Mutational analysis of a nanobody designed against a Phocaeicola GIY-YIG nuclease family protein

The target was a GIY-YIG nuclease family protein from Phocaeicola, possibly a single domain of it.

Target sequence: MLKEEHWSRLIKYLDKDNNDISPEINSIPDNKGGVYIFFIVGPTLPFIERYIAYIGRAQSTPYQNIRKRVKEYLRESNKVNGRHKIVELFKHWKDYLYLMYFECEDNERIVQLEGYLIHSILPPFNDDIPYKIEIKTPQKAF

Starting nanobody, numbered sequentially along the chain: EVQLVESGGGVVQPGGSLRLSCVASRISSGIYVDAWYRQTPGNQRDWLATIHRNGRLAYADSVKGRFTVSRDNAKNTVYLQMNSLRPEDTALYYCRDNTGLYWGQGTLVTVSS

In silico complex, binder last:
Amino acid sequence: MLKEEHWSRLIKYLDKDNNDISPEINSIPDNKGGVYIFFIVGPTLPFIERYIAYIGRAQSTPYQNIRKRVKEYLRESNKVNGRHKIVELFKHWKDYLYLMYFECEDNERIVQLEGYLIHSILPPFNDDIPYKIEIKTPQKAF
Amino acid sequence: EVQLVESGGGVVQPGGSLRLSCVASRISSGIYVDAWYRQTPGNQRDWLATIHRNGRLAYADSVKGRFTVSRDNAKNTVYLQMNSLRPEDTALYYCRDNTGLYWGQGTLVTVSS
């Protein structure tokens, strides 16, 4: 079951009018956890076609999955008390957001993979790395 | 290099059916066809359906219940069965691989009376 060895294709986050969640987000599994990356894509920096803006995870549980979790970001971005960096990401870049995801049912591995990627890449819209994450060599994520 | 080739498009009356095929060749490890899109002139390609590696299916609301995607792994082929076709389904239909690097050339579907 843990044989999803490839990241998804890029999926635009918002629809054609940049008002609502893109219909293609519904292609994301609604019964699997995993790790996802928000990218900024478009005519931005001269040497970068895709800029890694934010990395997050969804646990694989009856109440949480990748599809559900990624949809929450648009709602959070509109809240007065939303996380500052998420609000700033959407304020400046929402029309250019894309995501990729990696399915995983092993919640311990999901946490480890997210932590490894955040620590290795240091995306500008993530908060600081949690002080207690022990990062181990990923076995089949790469 | 991976090649994707769509076929099966044509002219059909409203209410009719068509079955599209997407054949992949020169496949690298871990690459497979997983999705269908369509495009009308002047617009971006619209996602229609995805078939996950484990066989789970997802559809856009506009085609749910009318279109069915399936896969024949032995032939590296993905199909799109289109039933109850409507004039608004007229478009160029594309398949795509799981990485997003490869598209087919498209097959034209025209639904007109």
């Amino acid at each position: 079951m843990l044989k999803e060895e490839h990241w998804s294709r890029l999926i635009k986050y918002l629809d054609k009018d940049n008002n609502d969640i893109s219909p293609e987000i519904n292609s994301i599994p609604d019964n699997k956890g995993g790790v996802y990356i928000f990218f900024i894509v478009g005519p931005t920096l001269p040497f970068i076609e895709r800029y890694i803006a934010y990395i997050g995870r969804a646990q694989s549980t009856p109440y949480q999955n990748i599809r559900k979790r990624v949809k929450e970001y648009l709602r959070e971005s509109n809240k007065v008390n939303g996380r500052h960096k998420i609000v700033e990401l959407f304020k400046h870049w929402k029309d250019y957001l894309y995501l990729m995801y990696f399915e995983c049912e092993d919640n311990e591995r999901i946490v480890q993979l997210e932590g490894y990627l955040i620590h290795s890449i240091l995306p500008p819209f993530n908060d600081d790395i949690p002080y207690k994450i022990e990062i181990k060599t990923p076995q089949k994520a790469f | 290099e991976v090649q994707l080739v769509e076929s099966g498009g044509g002219v059909v009356q409203p209410g009719g059916s068509l079955r599209l095929s997407c054949v992949a060749s020169r496949i690298s490890s871990g690459i497979y066809v997983d999705a269908w899109y369509r495009q009308t002139p002047g617009n971006q390609r619209d996602w229609l359906a995805t078939i996950h590696r484990n066989g789970r299916l997802a559809y856009a609301d506009s085609v749910k219940g009318r279109f069915t995607v399936s896969r024949d792994n032995a032939k590296n082929t993905v199909y799109l069965q289109m039933n109850s076709l409507r004039p608004e389904d007229t478009a160029l239909y594309y398949c795509r691989d799981n990485t997003g690097l490869y598209w087919g050339q498209g097959t034209l579907v025209t639904v007109s009376s």

All structures and binding outcomes described here were predicted by computation, and none was measured.

The first variant carried Arg53→Tyr in CDR2 of the binder. In the starting design, which served as the initial reference, Arg53 lay against target Glu4 and formed a salt bridge with it. Predicted binding was diminished by the mutation. The variant could not be placed on the target with confidence, so its contacts were unknown, but a neutral ring probably made a poor substitute for a long cation beside this acidic residue.

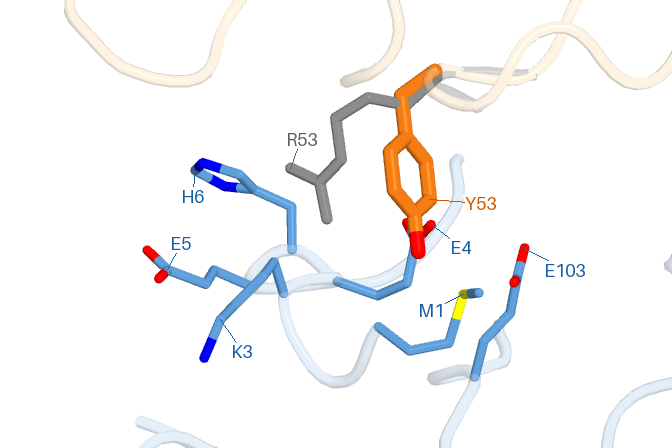
Arg53→Tyr laid onto the reference pose near target Glu4, Glu5 and His6, with the old side chain in gray, the new one in orange and target residues in blue. Throughout, dashed lines are the polar contacts of just the one model drawn; only those that persist from model to model count as bonds in the text.

Arg56→Glu reversed the charge of a CDR2 residue that only grazed target Asn31. The mutation was predicted to be a wash, and the reference was kept. Glu56 sat near the like charge of target Asp30 with no evident penalty, which suggested that charge mattered little at this loosely engaged position.

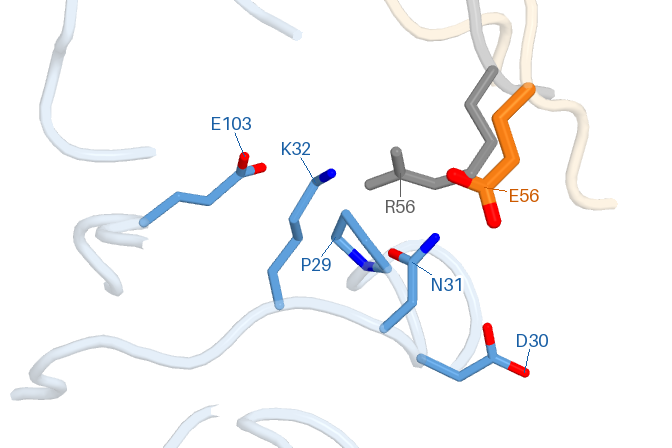
Arg56→Glu beside target Asp30 and Asn31.

Arg56→His replaced the same lightly contacting arginine with a compact ring. The binding prediction was a gain, and this variant became the reference. His56 brushed target Asp30, Asn31 and Arg67, while framework Trp47 of the binder gained packing against target Asn26. A mostly neutral ring may have fitted between an acidic and a basic neighbor better than either charged side chain, although such light contacts explained the gain only in part.

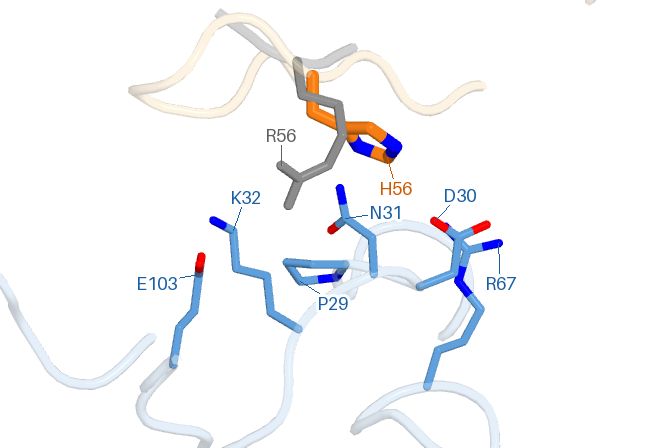
Arg56→His among target Asp30, Asn31 and Arg67.

Asn54→Asp and Asn98→Leu were introduced together. Asn54 in CDR2 had marginal contact with target Lys32, and Asn98 in CDR3 made a backbone-to-backbone hydrogen bond with target Arg9. The variant was predicted to bind less tightly than the reference and was dropped. Asp54 formed a salt bridge with Lys32, Leu98 kept the backbone bond, and binder His56 settled against target Asn31. These contacts did not account for the loss, which could not be assigned to either mutation.

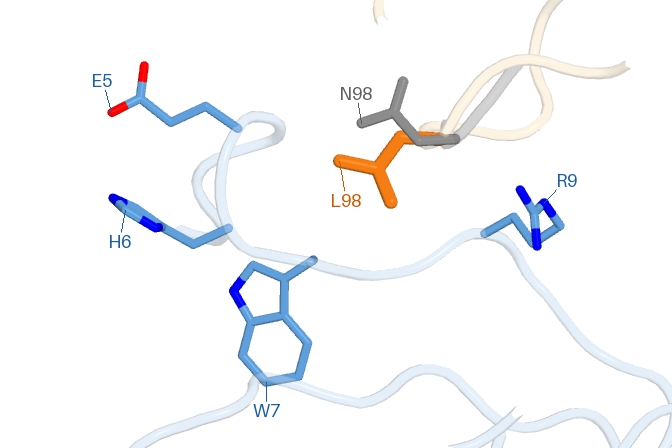
Asn98→Leu near target His6, Trp7 and Arg9.

His52→Glu altered a CDR2 residue that donated a hydrogen bond to the backbone of target Ser27 and rested on target Pro29. Predicted binding was sharply diminished, and no reliable complex emerged. Glutamate lacked both a ring to set against the proline and a side-chain hydrogen-bond donor, and its charge may also have been repelled by nearby target Glu103.

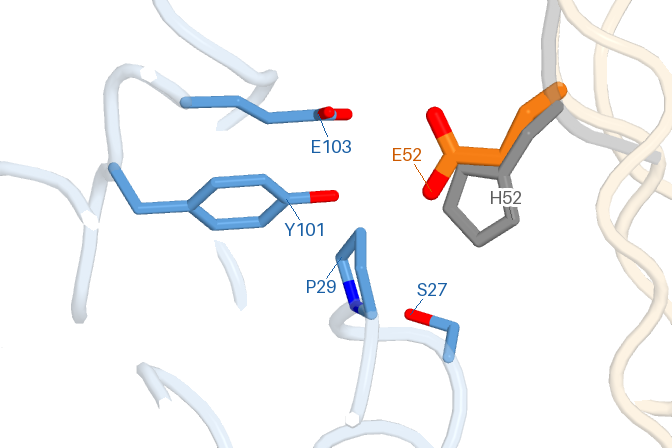
His52→Glu laid onto the reference pose near target Ser27, Pro29, Tyr101 and Glu103.

The next variant combined Arg53→Lys with Thr99→Trp in CDR3. In the reference, Arg53 was now only in light contact with target Glu4, as was Thr99 with target Arg9. The pair was predicted to be a setback and was not retained. Lys53 skimmed target Leu2 and Glu5, and Trp99 packed against target His6. However, binder Arg96 and Asp97 lost their respective packing and backbone hydrogen bond with Arg9, and binder Trp47 left target Asn26. The bulky indole may have pulled CDR3 away from Arg9, but its effect was not separated from that of the lysine.

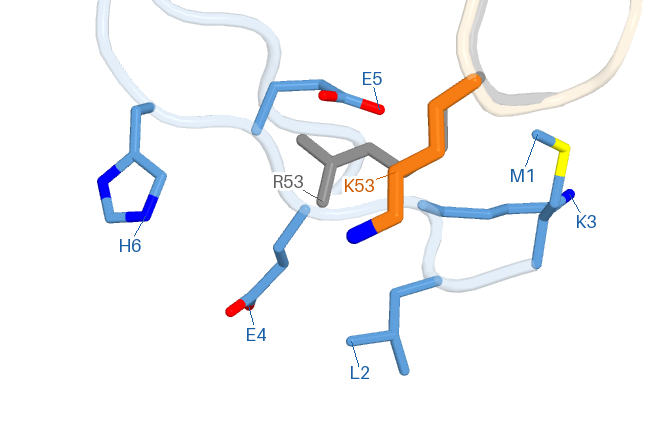
Arg53→Lys near target Leu2, Glu4 and Glu5.

Gly30→Met in CDR1 was paired with Asp97→Glu in CDR3. Both original residues took part in backbone hydrogen bonds, Gly30 with target Glu4 and Asp97 with target Arg9. The prediction was a large loss of binding, and the reference stood. The model gave no trustworthy placement. Added side-chain length at either site could have disturbed a close backbone approach, though neither mutation was tested alone.

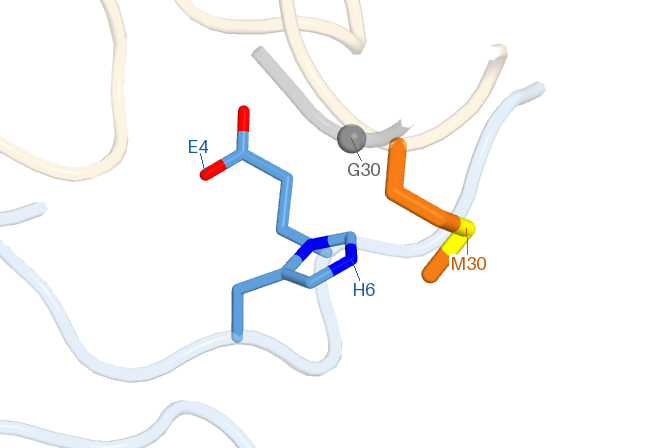
Gly30→Met near target Glu4 and His6.

Asp34→Ser removed the CDR1 carboxylate that formed a salt bridge with target Arg9. This variant was expected to bind far less tightly than the reference. Its position on the target was uncertain, but a neutral hydroxyl could not replace the charge pairing, which suggested that the salt bridge anchored the interface.

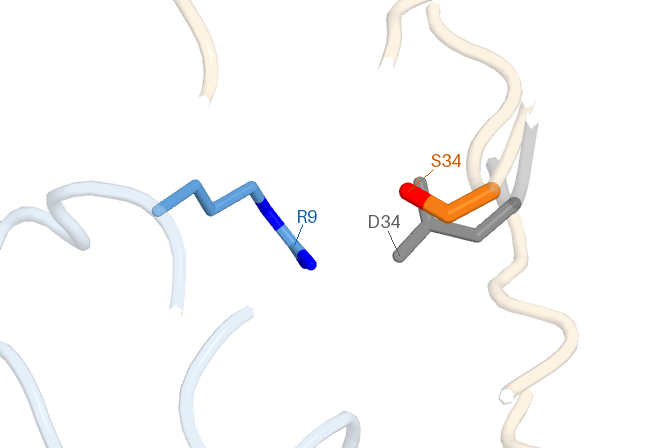
Asp34→Ser beside target Arg9.

Arg96→Ala shortened a CDR3 side chain that pressed against target Arg9, bringing like charges together. Predicted binding was enhanced, and the mutation was carried forward with His56. Ala96 had little contact with Arg9, and binder Tyr37 now packed against that arginine. Binder Asp46 gained a salt bridge with target Lys16, His52 exchanged its hydrogen bond to the target Ser27 backbone for one to target Glu103, and Trp47 lost its packing on target Asn26. Relief of repulsion and crowding around Arg9 was the likely cause of the gain.

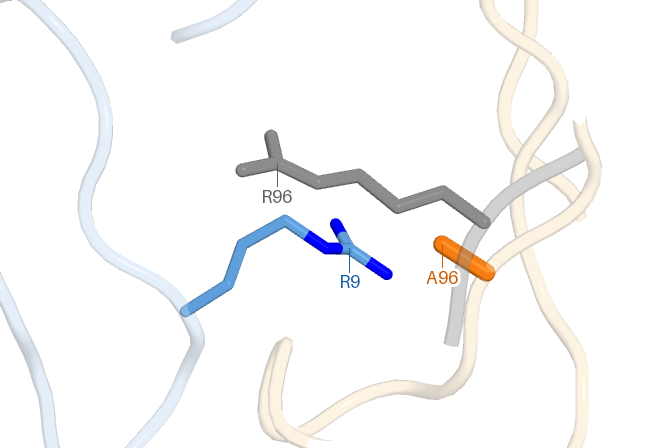
Arg96→Ala beside target Arg9.

Gly30→Asn was tested alone, at a point when Gly30 lay only loosely against target Glu4 and His6. It was predicted to be a setback and was discarded. Asn30 packed against both residues, so the added contact did not explain the result. Glycine may have allowed a loop conformation that larger residues disfavored, which would also fit the earlier variant containing Met30.

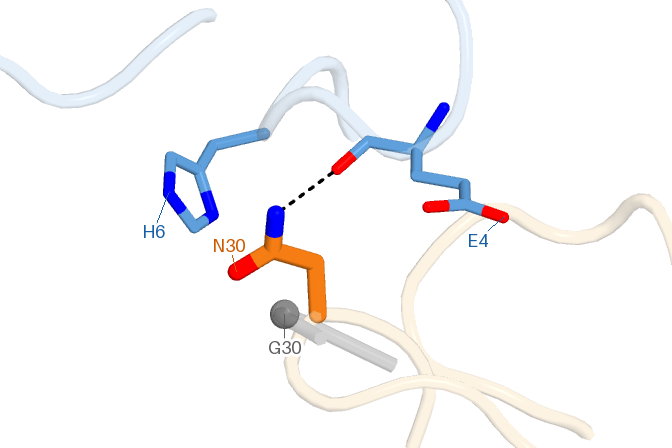
Gly30→Asn near target Glu4 and His6.

Asp34→Thr placed a branched, neutral residue at the site of the salt bridge to target Arg9. The computed outcome was a large loss of binding, and Asp34 was kept. Thr34 scarcely reached Arg9, and binder Tyr37 no longer packed against it. Binder His52 and His56 lost hydrogen bonds to target Glu103 and Arg67, respectively. The return of the binder's Trp47 contact with target Asn26 and its His52 bond to the target Ser27 backbone did not compensate. Together with the serine result, this pointed to a need for negative charge at position 34.

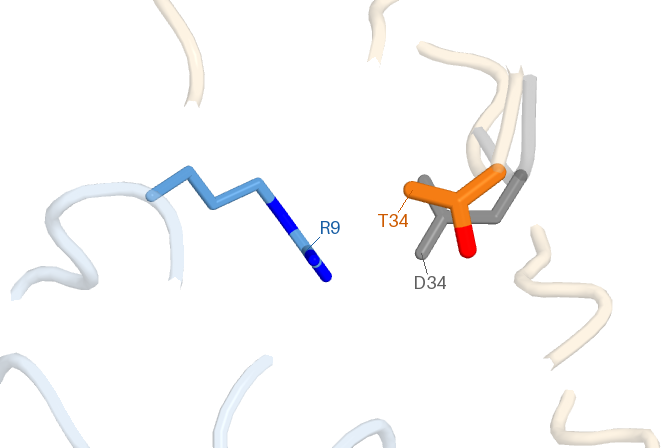
Asp34→Thr beside target Arg9.

Ser29→Tyr enlarged a CDR1 residue that made a backbone hydrogen bond with target His6. The variant was predicted to bind about as tightly as the reference and was not adopted. Tyr29 packed against target Glu4 instead. Binder Trp47, His52 and His56 gained contacts with target Asn26, Ser27 and Asp30, respectively, while binder Tyr37, Asp46 and Thr50 lost theirs with target Arg9, Lys16 and Ser27. These exchanges appeared to cancel.

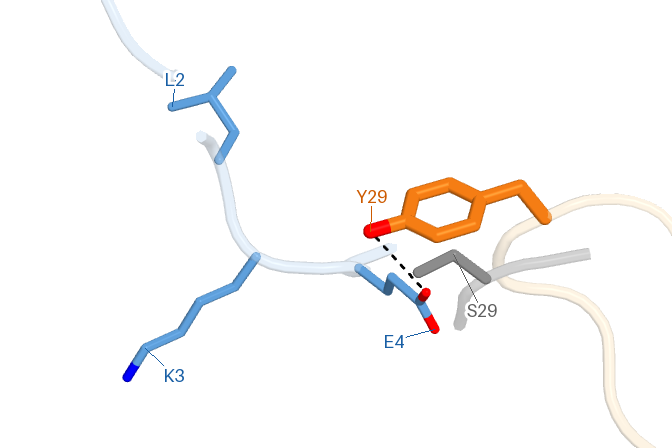
Ser29→Tyr near target Leu2, Lys3 and Glu4.

Asn54→Thr and Ala96→Pro were examined together. The original residues made only glancing contacts, Asn54 with target Asn31 and Ala96 with target Arg9. Predicted binding was enhanced, and the variant became the reference. The binder shifted on the target, leaving Thr54 lightly against target Pro29, Lys32 and Glu103, and the Pro96 backbone hydrogen-bonded to Arg9. In CDR1, Tyr32 gained hydrogen bonds to the backbone of target Trp7 and Arg9, and Ala35 packed against Arg9. Binder Asn98 lost its backbone bond to Arg9, and Thr99 left target His6. Proline may have stiffened CDR3 in a shape suited to Arg9 while keeping position 96 small and neutral, but the threonine could also have contributed.

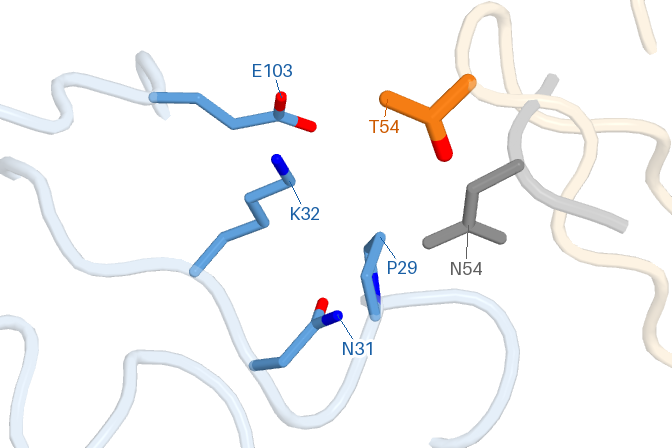
Asn54→Thr near target Pro29, Asn31, Lys32 and Glu103.

Pro96→Trp and Thr99→Val changed CDR3 residues that made backbone hydrogen bonds with target Arg9 and Arg50, respectively. The pair was predicted to be a severe setback and was not retained. No dependable binding arrangement was found. An indole at position 96 may have crowded Arg9, in keeping with the results for alanine and proline, although an effect of the valine could not be excluded.

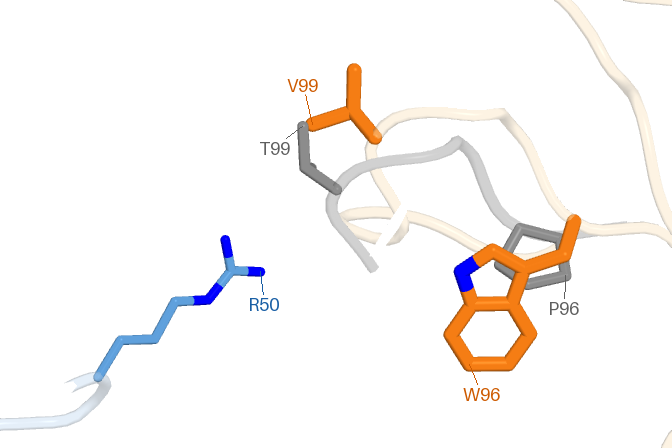
Pro96→Trp and Thr99→Val, with target Arg50.

Arg53→His was combined with Gly100→Glu in CDR3. Arg53 hydrogen-bonded to the backbone of target Glu4 and lay against target His6, whereas Gly100 sat at the fringe of target Arg50. The binding prediction was a loss, and the reference was unchanged. His53 packed against target Lys3 and Glu4 and hydrogen-bonded to target Glu103, and Glu100 formed a salt bridge with Arg50. Meanwhile, binder Tyr32 and Asn98 lost hydrogen bonds to the backbone of target Arg9 and Leu10, respectively, and binder Tyr37 lost packing on target Glu24. The new peripheral contacts apparently came at the expense of central ones, though the responsible mutation was not identified.

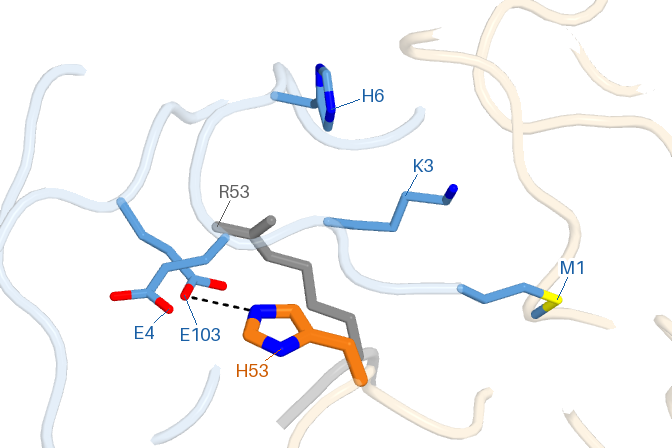
Arg53→His near target Lys3, Glu4, His6 and Glu103.

The best design overall carried Asn54→Thr, Arg56→His and Arg96→Pro, the last reached by way of alanine. Its interface was modelled with confidence, and it was predicted to bind far better than the starting nanobody.

Final sequence: EVQLVESGGGVVQPGGSLRLSCVASRISSGIYVDAWYRQTPGNQRDWLATIHRTGHLAYADSVKGRFTVSRDNAKNTVYLQMNSLRPEDTALYYCPDNTGLYWGQGTLVTVSS

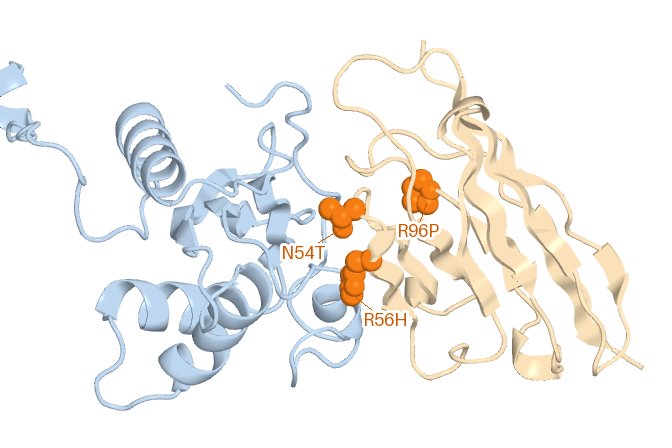
The whole final complex, with the target in pale blue, the binder in pale orange and the side chains that differ from the start as orange spheres.

Overall, the predictions favored a binder built around target Arg9. That residue was best served by an aspartate at binder position 34 and a small, uncharged residue at 96, with Ala35, Tyr37 and Asn98 packed around it and Tyr32, Pro96 and Asp97 supplying hydrogen bonds. A second patch, spanning target Pro23 to Pro29, was covered by binder Tyr37, Trp47, Thr50, Ala58 and the histidines at 52 and 56. These histidines combined ring packing with hydrogen bonding, His52 to target Tyr101 and Glu103, and His56 to target Arg67 and the Asn26 backbone. Binder Asp46 paired with target Lys16, although no framework position was varied. Near target Glu4 and His6, the predictions favored keeping arginine at binder position 53 and glycine at 30. They argued against a neutral residue at 34, glutamate at 52, and positive charge or probably bulk at 96. Variants that added a salt bridge at the edge of the site, to target Lys32 or Arg50, brought no predicted benefit, though each also carried another mutation.